The target is an H-NS histone family protein from Crenobacter, possibly just one domain of it.

Target sequence: MGKTMSEVIIDTNTASVAEIEAAIEKLTAALEGKKESAKREAAEKILEIARAAGLTVNVEGLKQAASGKGSRGPVAAKYRDASGNEWTGRGRKPRWVEEYLAAGGNLETIEIK

Starting minibinder, 88 residues: SDDDEEEEERLFIELIKIISELLNIIAEQREAGNETPEQIEENIILLKIAIEILEIMMKRLEGRNPELYDRAERLRRRIVNLLREIAS

Modelled complex:
């Protein structure tokens, strides 16, 4: 009888240290994602309220921090896949890039020359 | 006018609240010890902008609303101290 998830059949009442460590890593990553979203929201609120109060502040730096983009204008994309997804090569890898690499893909193959 | 000053001070109170929230999030990230270099750089930018806002706020409050001035000053000092720790 074939089982598609034989490692899942291992006694789940007695999770291995490795399984517990993997769960901790996953939850830690999710928590960090929530913190990043909260920072972006706070930065956006600060911009809105500062403008309403007539404060002259470094808007460029705040927009950069809130969006994760560089200075003036958009940075040209460095990578593009067959579906038209693009990535500048800067910052956090998009999900499509992570999945491409996990499937054994090579960034040089999708690099825009 | 008195109405404009009251509205300005209400906005300043809200800014102090949000900047405090931002500072708490950044401090929690640093305490957890799992910051990426990109997060550290971004956090420094955010903290420096918050200082600039607080300094402008303090200038406008000078000679009026000393309680709010002191709140902004204490928050600014907390941010400066955190920047020193990050830079060390």
């Amino acid at each position: 009888m074939g089982k598609t998830m034989s490692e899942v059949i291992i006694d789940t009442n007695t999770a291995s240290v490795a399984e517990i460590e993997a769960a901790i890593e996953k939850l830690t990553a999710a928590l960090e994602g929530k913190k990043e979203s909260a920072k972006r929201e706070a930065a956006e609120k600060i911009l809105e309220i500062a403008r309403a109060a007539g404060l002259t502040v470094n808007v460029e730096g705040l927009k950069q921090a809130a969006s994760g983009k560089g200075s003036r204008g958009p940075v040209a994309a460095k990578y593009r896949d067959a579906s038209g997804n693009e990535w500048t090569g800067r910052g956090r890898k998009p999900r499509w890039v992570e999945e491409y690499l996990a499937a054994g893909g090579n960034l040089e193959t999708i690099e825009i020359k | 006018s008195d109405d404009d000053e009251e509205e300005e001070e209400r906005l300043f109170i809200e800014l102090i609240k949000i900047i405090s929230e931002l500072l708490n999030i950044i401090a929690e990230q640093r305490e957890a010890g799992n910051e990426t270099p990109e997060q550290i750089e971004e956090n420094i930018i955010l903290l420096k902008i918050a200082i600039e806002i607080l300094e402008i706020m303090m200038k406008r409050l000078e000679g009026r609303n000393p309680e709010l001035y002191d709140r902004a000053e204490r928050l600014r000092r907390r941010i400066v101290n955190l920047l020193r720790e990050i830079a060390s």

The site runs along a target helix from K35 to A53, through a loop from G54 to V57, and into a helical stretch ending at S67. The binder faces it with its first two helices. Every structure and outcome here is computed, and none comes from an experiment. Each variant is compared with the baseline, the best design so far, and every swap is in the binder.

## Positions 28 and 53

What happens to binding with E28→R and I53→M? It is predicted to weaken. In the baseline, E28 grazes the target's K35 and I53 rests on its V57. The variant cannot be placed reliably. Arginine may repel K35, or methionine may fit poorly, but neither swap is tested alone.

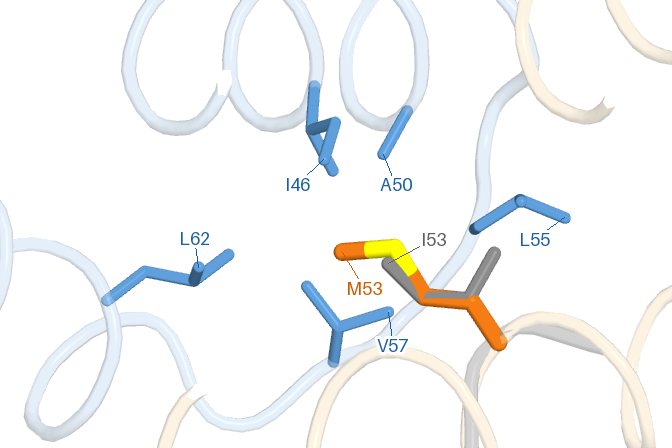
I53→M near target I46, A50 and V57, with the old side chain gray, the new one orange and target residues blue. Each close-up shows one of several predicted models, with close polar atoms joined by dashes; the description keeps to bonds found in a majority of the models.

## Positions 15 and 39

How does binding shift, if at all, with L15→M and Q39→V? It is expected to stay about level. M15 keeps leucine's contacts with target I46 and I49 and also reaches A50, while V39 gives up glutamine's hydrogen bond to target E36. The changes may offset each other, or both may matter little.

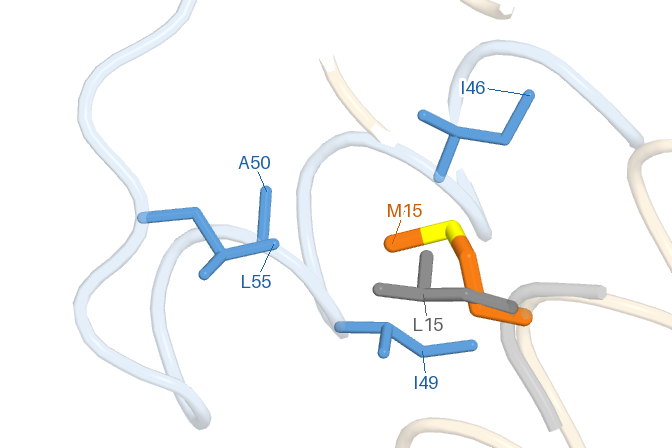
L15→M beside target I46, I49 and A50.

## Positions 12 and 25

Are F12→K and I25→L positive, negative or null for affinity? Most likely null, by prediction. K12 loses phenylalanine's hold on target L55, though binder M57 now meets that residue. L25 stays against target A38 and K39 but leaves K35. The F12 contact therefore looks dispensable.

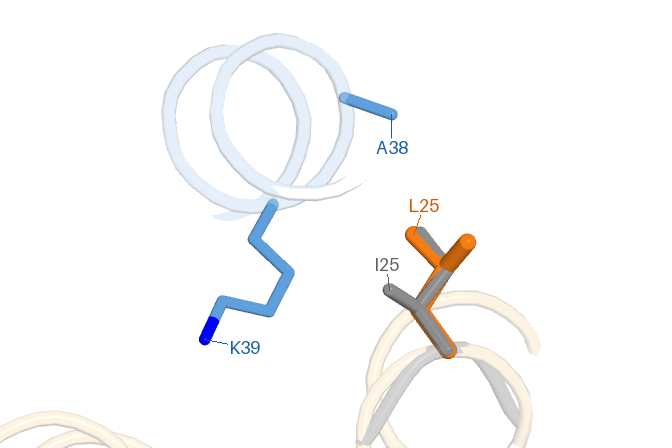
I25→L beside target A38 and K39.

## Positions 22, 43, 53 and 60

What if we go with L22→M, N43→Q, I53→R and R60→H? Predicted binding gets weaker. In the baseline, L22 leans on target K39, N43 hydrogen-bonds to it, I53 meets V57, and R60 bonds to the backbone of A53 and G54. No dependable complex emerges for the variant. A charge at 53 or a shorter reach at 60 could be responsible.

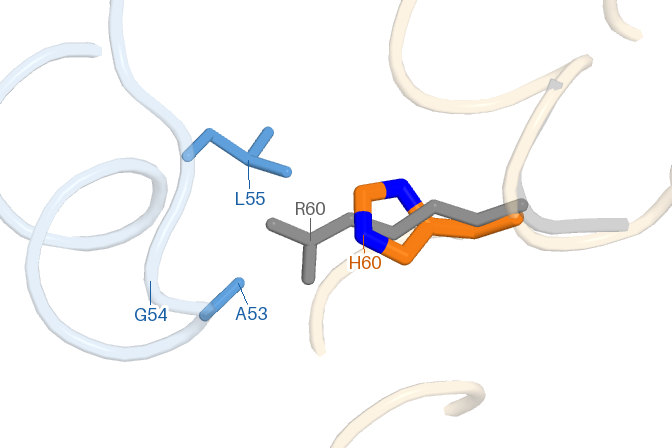
R60→H near target A53, G54 and L55.

## Position 19

Does I19→L shift binding? Not appreciably, in the prediction. Both side chains sit against target I46, so this spot seems to accept either branching pattern in a hydrophobic residue of this size.

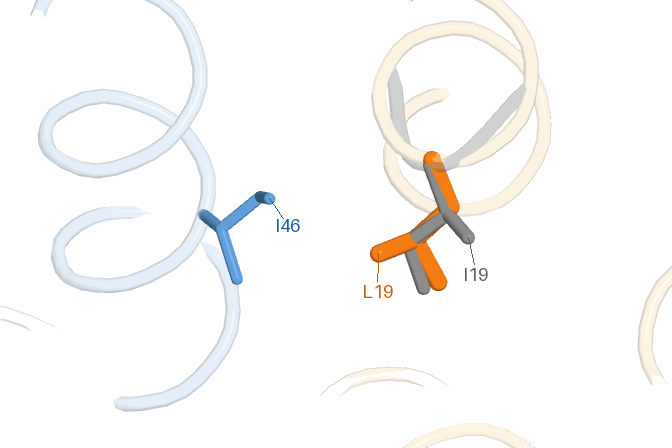
I19→L beside target I46.

## Positions 11, 14, 15 and 22

How would you rate L11→F, E14→I, L15→F and L22→I for affinity? The computed effect is negative. The original L11, E14 and L15 surround target I49, and L22 lies on K39. The variant's position on the target is uncertain. Rigid rings may crowd the closely fitted helices, though the other swaps could contribute.

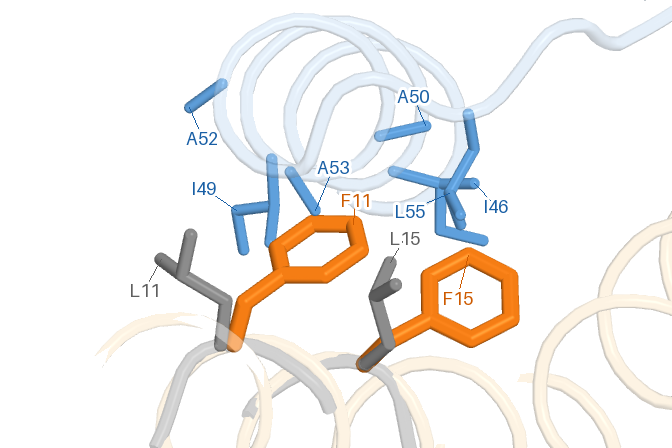
L11→F and L15→F near target I46, I49, A52 and A53.

## Positions 25 and 39

What happens with I25→K and Q39→L? Modelled binding weakens, with no trustworthy arrangement of the pair. I25 had rested among target K35, A38 and K39, and Q39 had bonded to E36. Since valine at 39 was tolerated, suspicion falls more on placing a positive charge between target lysines.

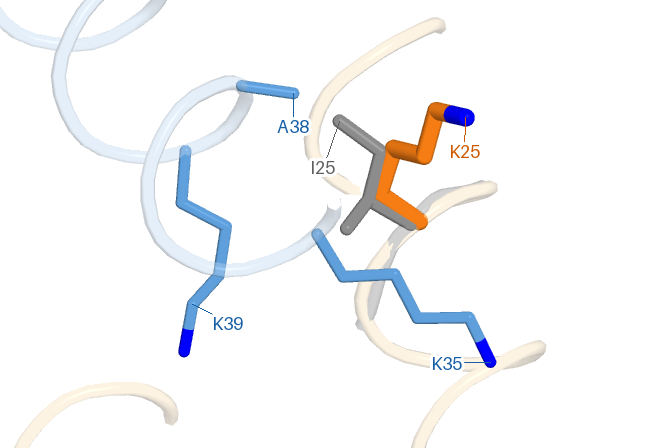
I25→K near target K35, A38 and K39.

## Position 56

Can you tell how binding shifts with I56→F? The prediction moves downward. I56 only brushes target L55 and T56, and with phenylalanine the binder has no convincing placement. The ring may be too bulky or rigid for this spot beside the loop.

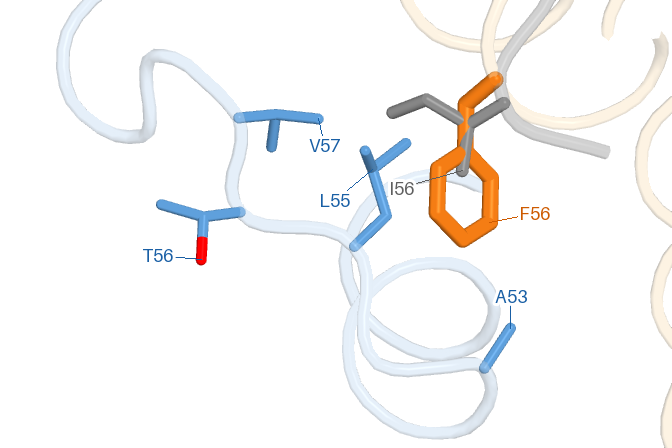
I56→F near target L55, T56 and V57.

## Position 11

Is L11→M positive, negative or null? Strongly positive for predicted affinity, and this variant becomes the baseline. M11 touches the same target residues as leucine, I49, A52 and A53, while binder I56 settles onto L55. Flexible methionine may let the helices seat better, but the contacts hardly explain so large a gain.

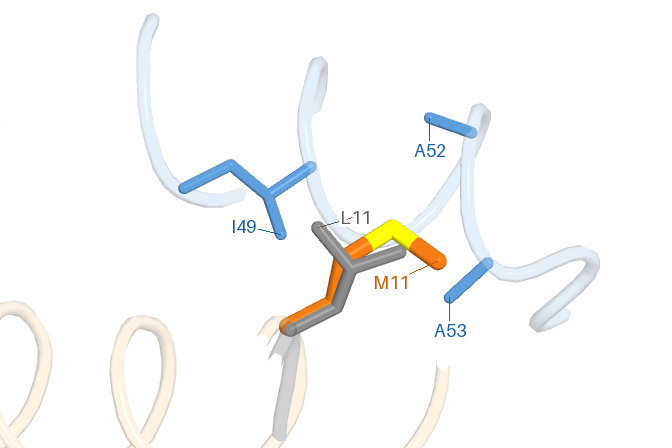
L11→M beside target I49, A52 and A53.

## Positions 29 and 52

What becomes of binding with Q29→E and E52→D? It is predicted to get much weaker, and the complex cannot be modelled with confidence. Q29 had hydrogen-bonded to target E36 and K39, and E52 had lain against V57. Glutamate lacks the amide's hydrogen-bond donor and may repel E36, while the shorter aspartate may fall short of V57.

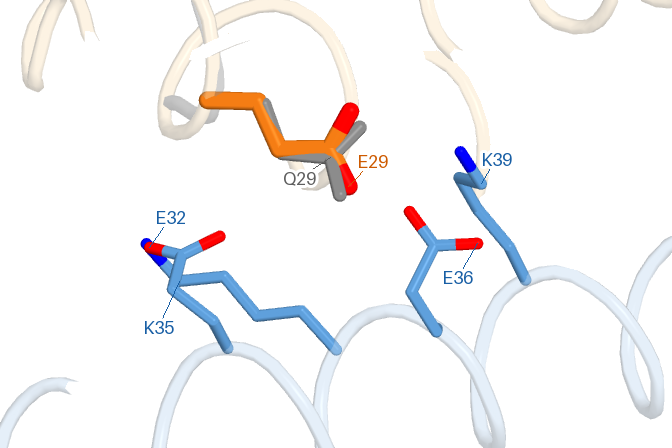
Q29→E near target E32, E36 and K39.

## Positions 8 and 56

Which way, if any, does binding shift with E8→M and I56→Q? Upward, in the model, so both swaps join the baseline. M8 skims target A53 much as glutamate did. Q56 keeps the L55 contact and adds a hydrogen bond to the backbone of target T56. Loops often leave backbone groups free for an amide to pair with, making this a plausible, though not isolated, source of the gain.

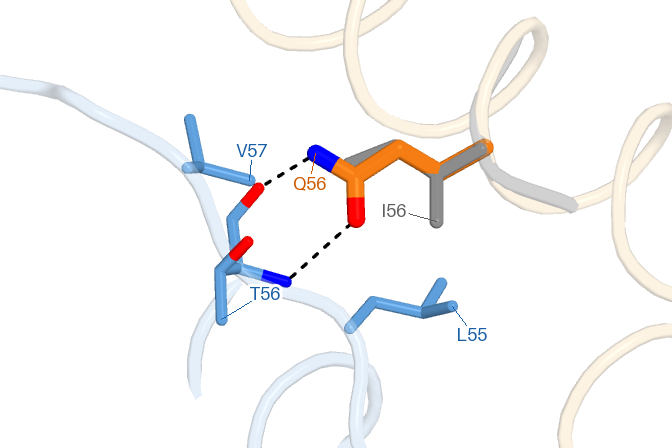
I56→Q beside target L55, T56 and V57.

## Positions 4, 45, 49 and 53

How do D4→E, I45→F, I49→L and I53→V rate for affinity? Positive, by prediction, and all four are carried forward. F45 moves from target K63 and A66 to V59, L62 and K63. L49 trades V57 and V59 for A43, I46 and L47 while keeping L62, and V53 trades V57 for I46 while keeping A50. Position 4 stays out of steady contact.

The binder's second helix now appears to nestle against the target's hydrophobic helix face, and binder E42 gains a salt bridge to K39. No single swap can take the credit.

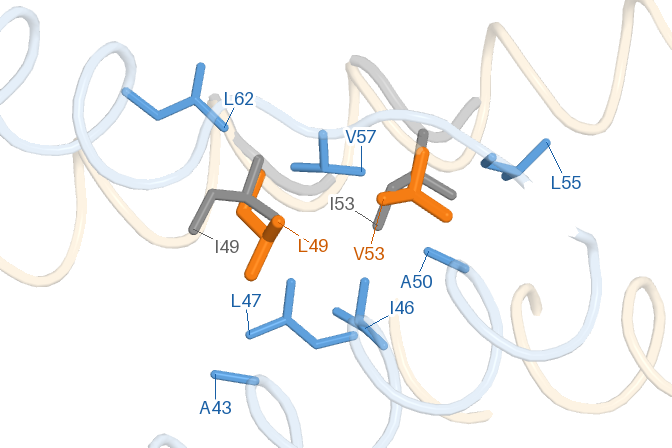
I49→L and I53→V among target A43, I46, L47, A50 and L62.

## Positions 15 and 18

What happens if we choose L15→G and I18→K? Expected binding gets weaker. G15 loses target I46 and scarcely reaches I49. K18 keeps K45 and I46 but loses A42. Glycine probably leaves a gap and loosens the helix, while lysine brings its charge near the target's K45.

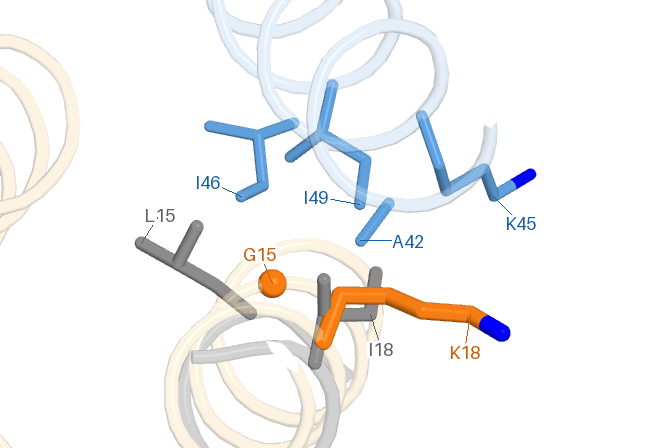
L15→G and I18→K beside target A42, K45, I46 and I49.

## Positions 15 and 46

Is there a shift with L15→V and L46→W? Yes, predicted binding falls. V15 keeps target I49 but loses I46. W46 adds target A43 to leucine's contact with K39, yet binder E42 loses its salt bridge. Valine may be too short, or tryptophan may disturb its neighbours.

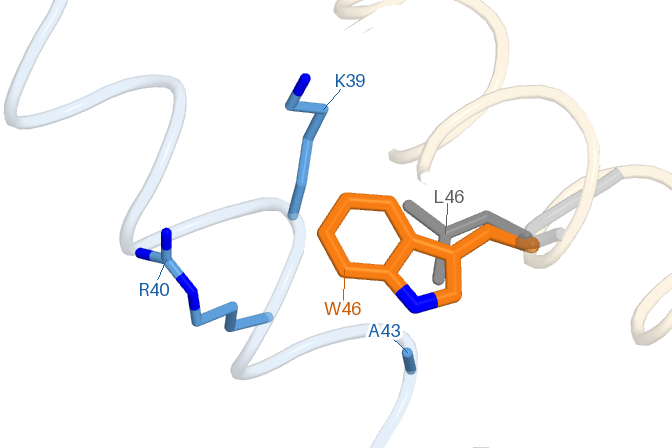
L46→W beside target K39, R40 and A43.

## Position 42

Would you call E42→R positive, negative or null? Null is the computed answer. E42 forms a salt bridge with target K39 while sitting near the like-charged E36. R42 does the reverse, pairing with E36 beside K39. Either charge brings attraction and repulsion, which plausibly explains the tie.

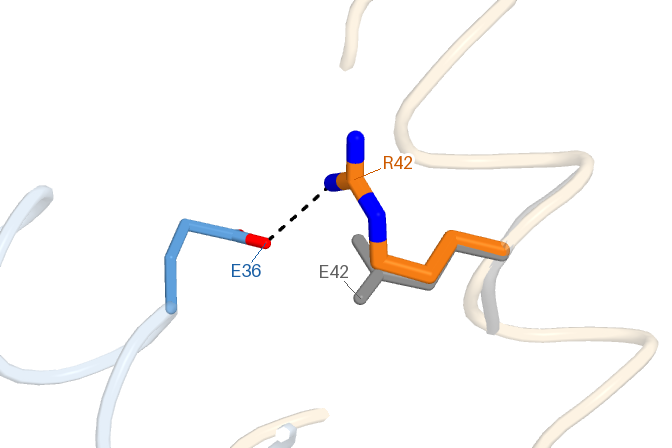
E42→R beside target E36.

## Positions 15, 18, 42 and 49

What happens to binding with L15→K, I18→L, E42→Q and L49→E? It is predicted to drop sharply, with no reliable bound structure. In the baseline, L15, I18 and L49 all touch target I46, and E42 pairs with K39. Burying charges at 15 and 49 is the likeliest cost, although the milder swaps are not cleared.

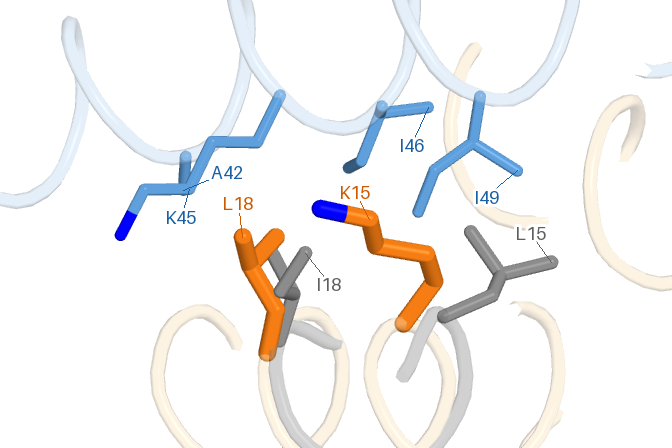
L15→K and I18→L near target A42, K45, I46 and I49.

## What this target wants

The best design carries D4→E, E8→M, L11→M, I45→F, I49→L, I53→V and I56→Q. Its interface is modelled with confidence, and it is predicted to bind far better than the start.

Final sequence: SDDEEEEMERMFIELIKIISELLNIIAEQREAGNETPEQIEENIFLLKLAIEVLEQMMKRLEGRNPELYDRAERLRRRIVNLLREIAS

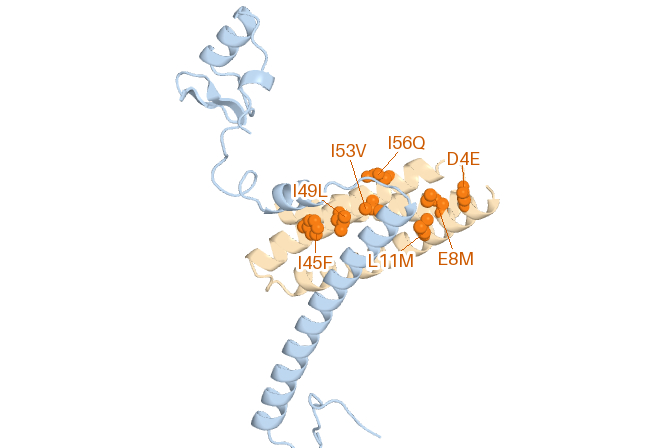
The final complex, with the target pale blue, the binder pale orange and side chains that differ from the start as orange spheres.

The predictions favor a hydrophobic center around target I46 and I49, covered by binder L15, I18, I19, L49 and V53, with F45 against target V59 and L62. Binder position 15 suits leucine or methionine, and 19 takes isoleucine or leucine. Methionine at 11, against target A52 and A53, is the one gain traced to a single swap.

At the edges, they favor polar partners: binder Q56 and R60 for the target backbone around the loop, and Q29 and N43 for the charged patch at target E36 and K39. Position 42 accepts either charge.

They disfavor phenylalanine at binder position 56. Less certainly, because these swaps came in groups, they argue against charges at 15, 18, 25, 29, 49 and 53, small residues at 15, and bulky rings at 11, 15 and 46.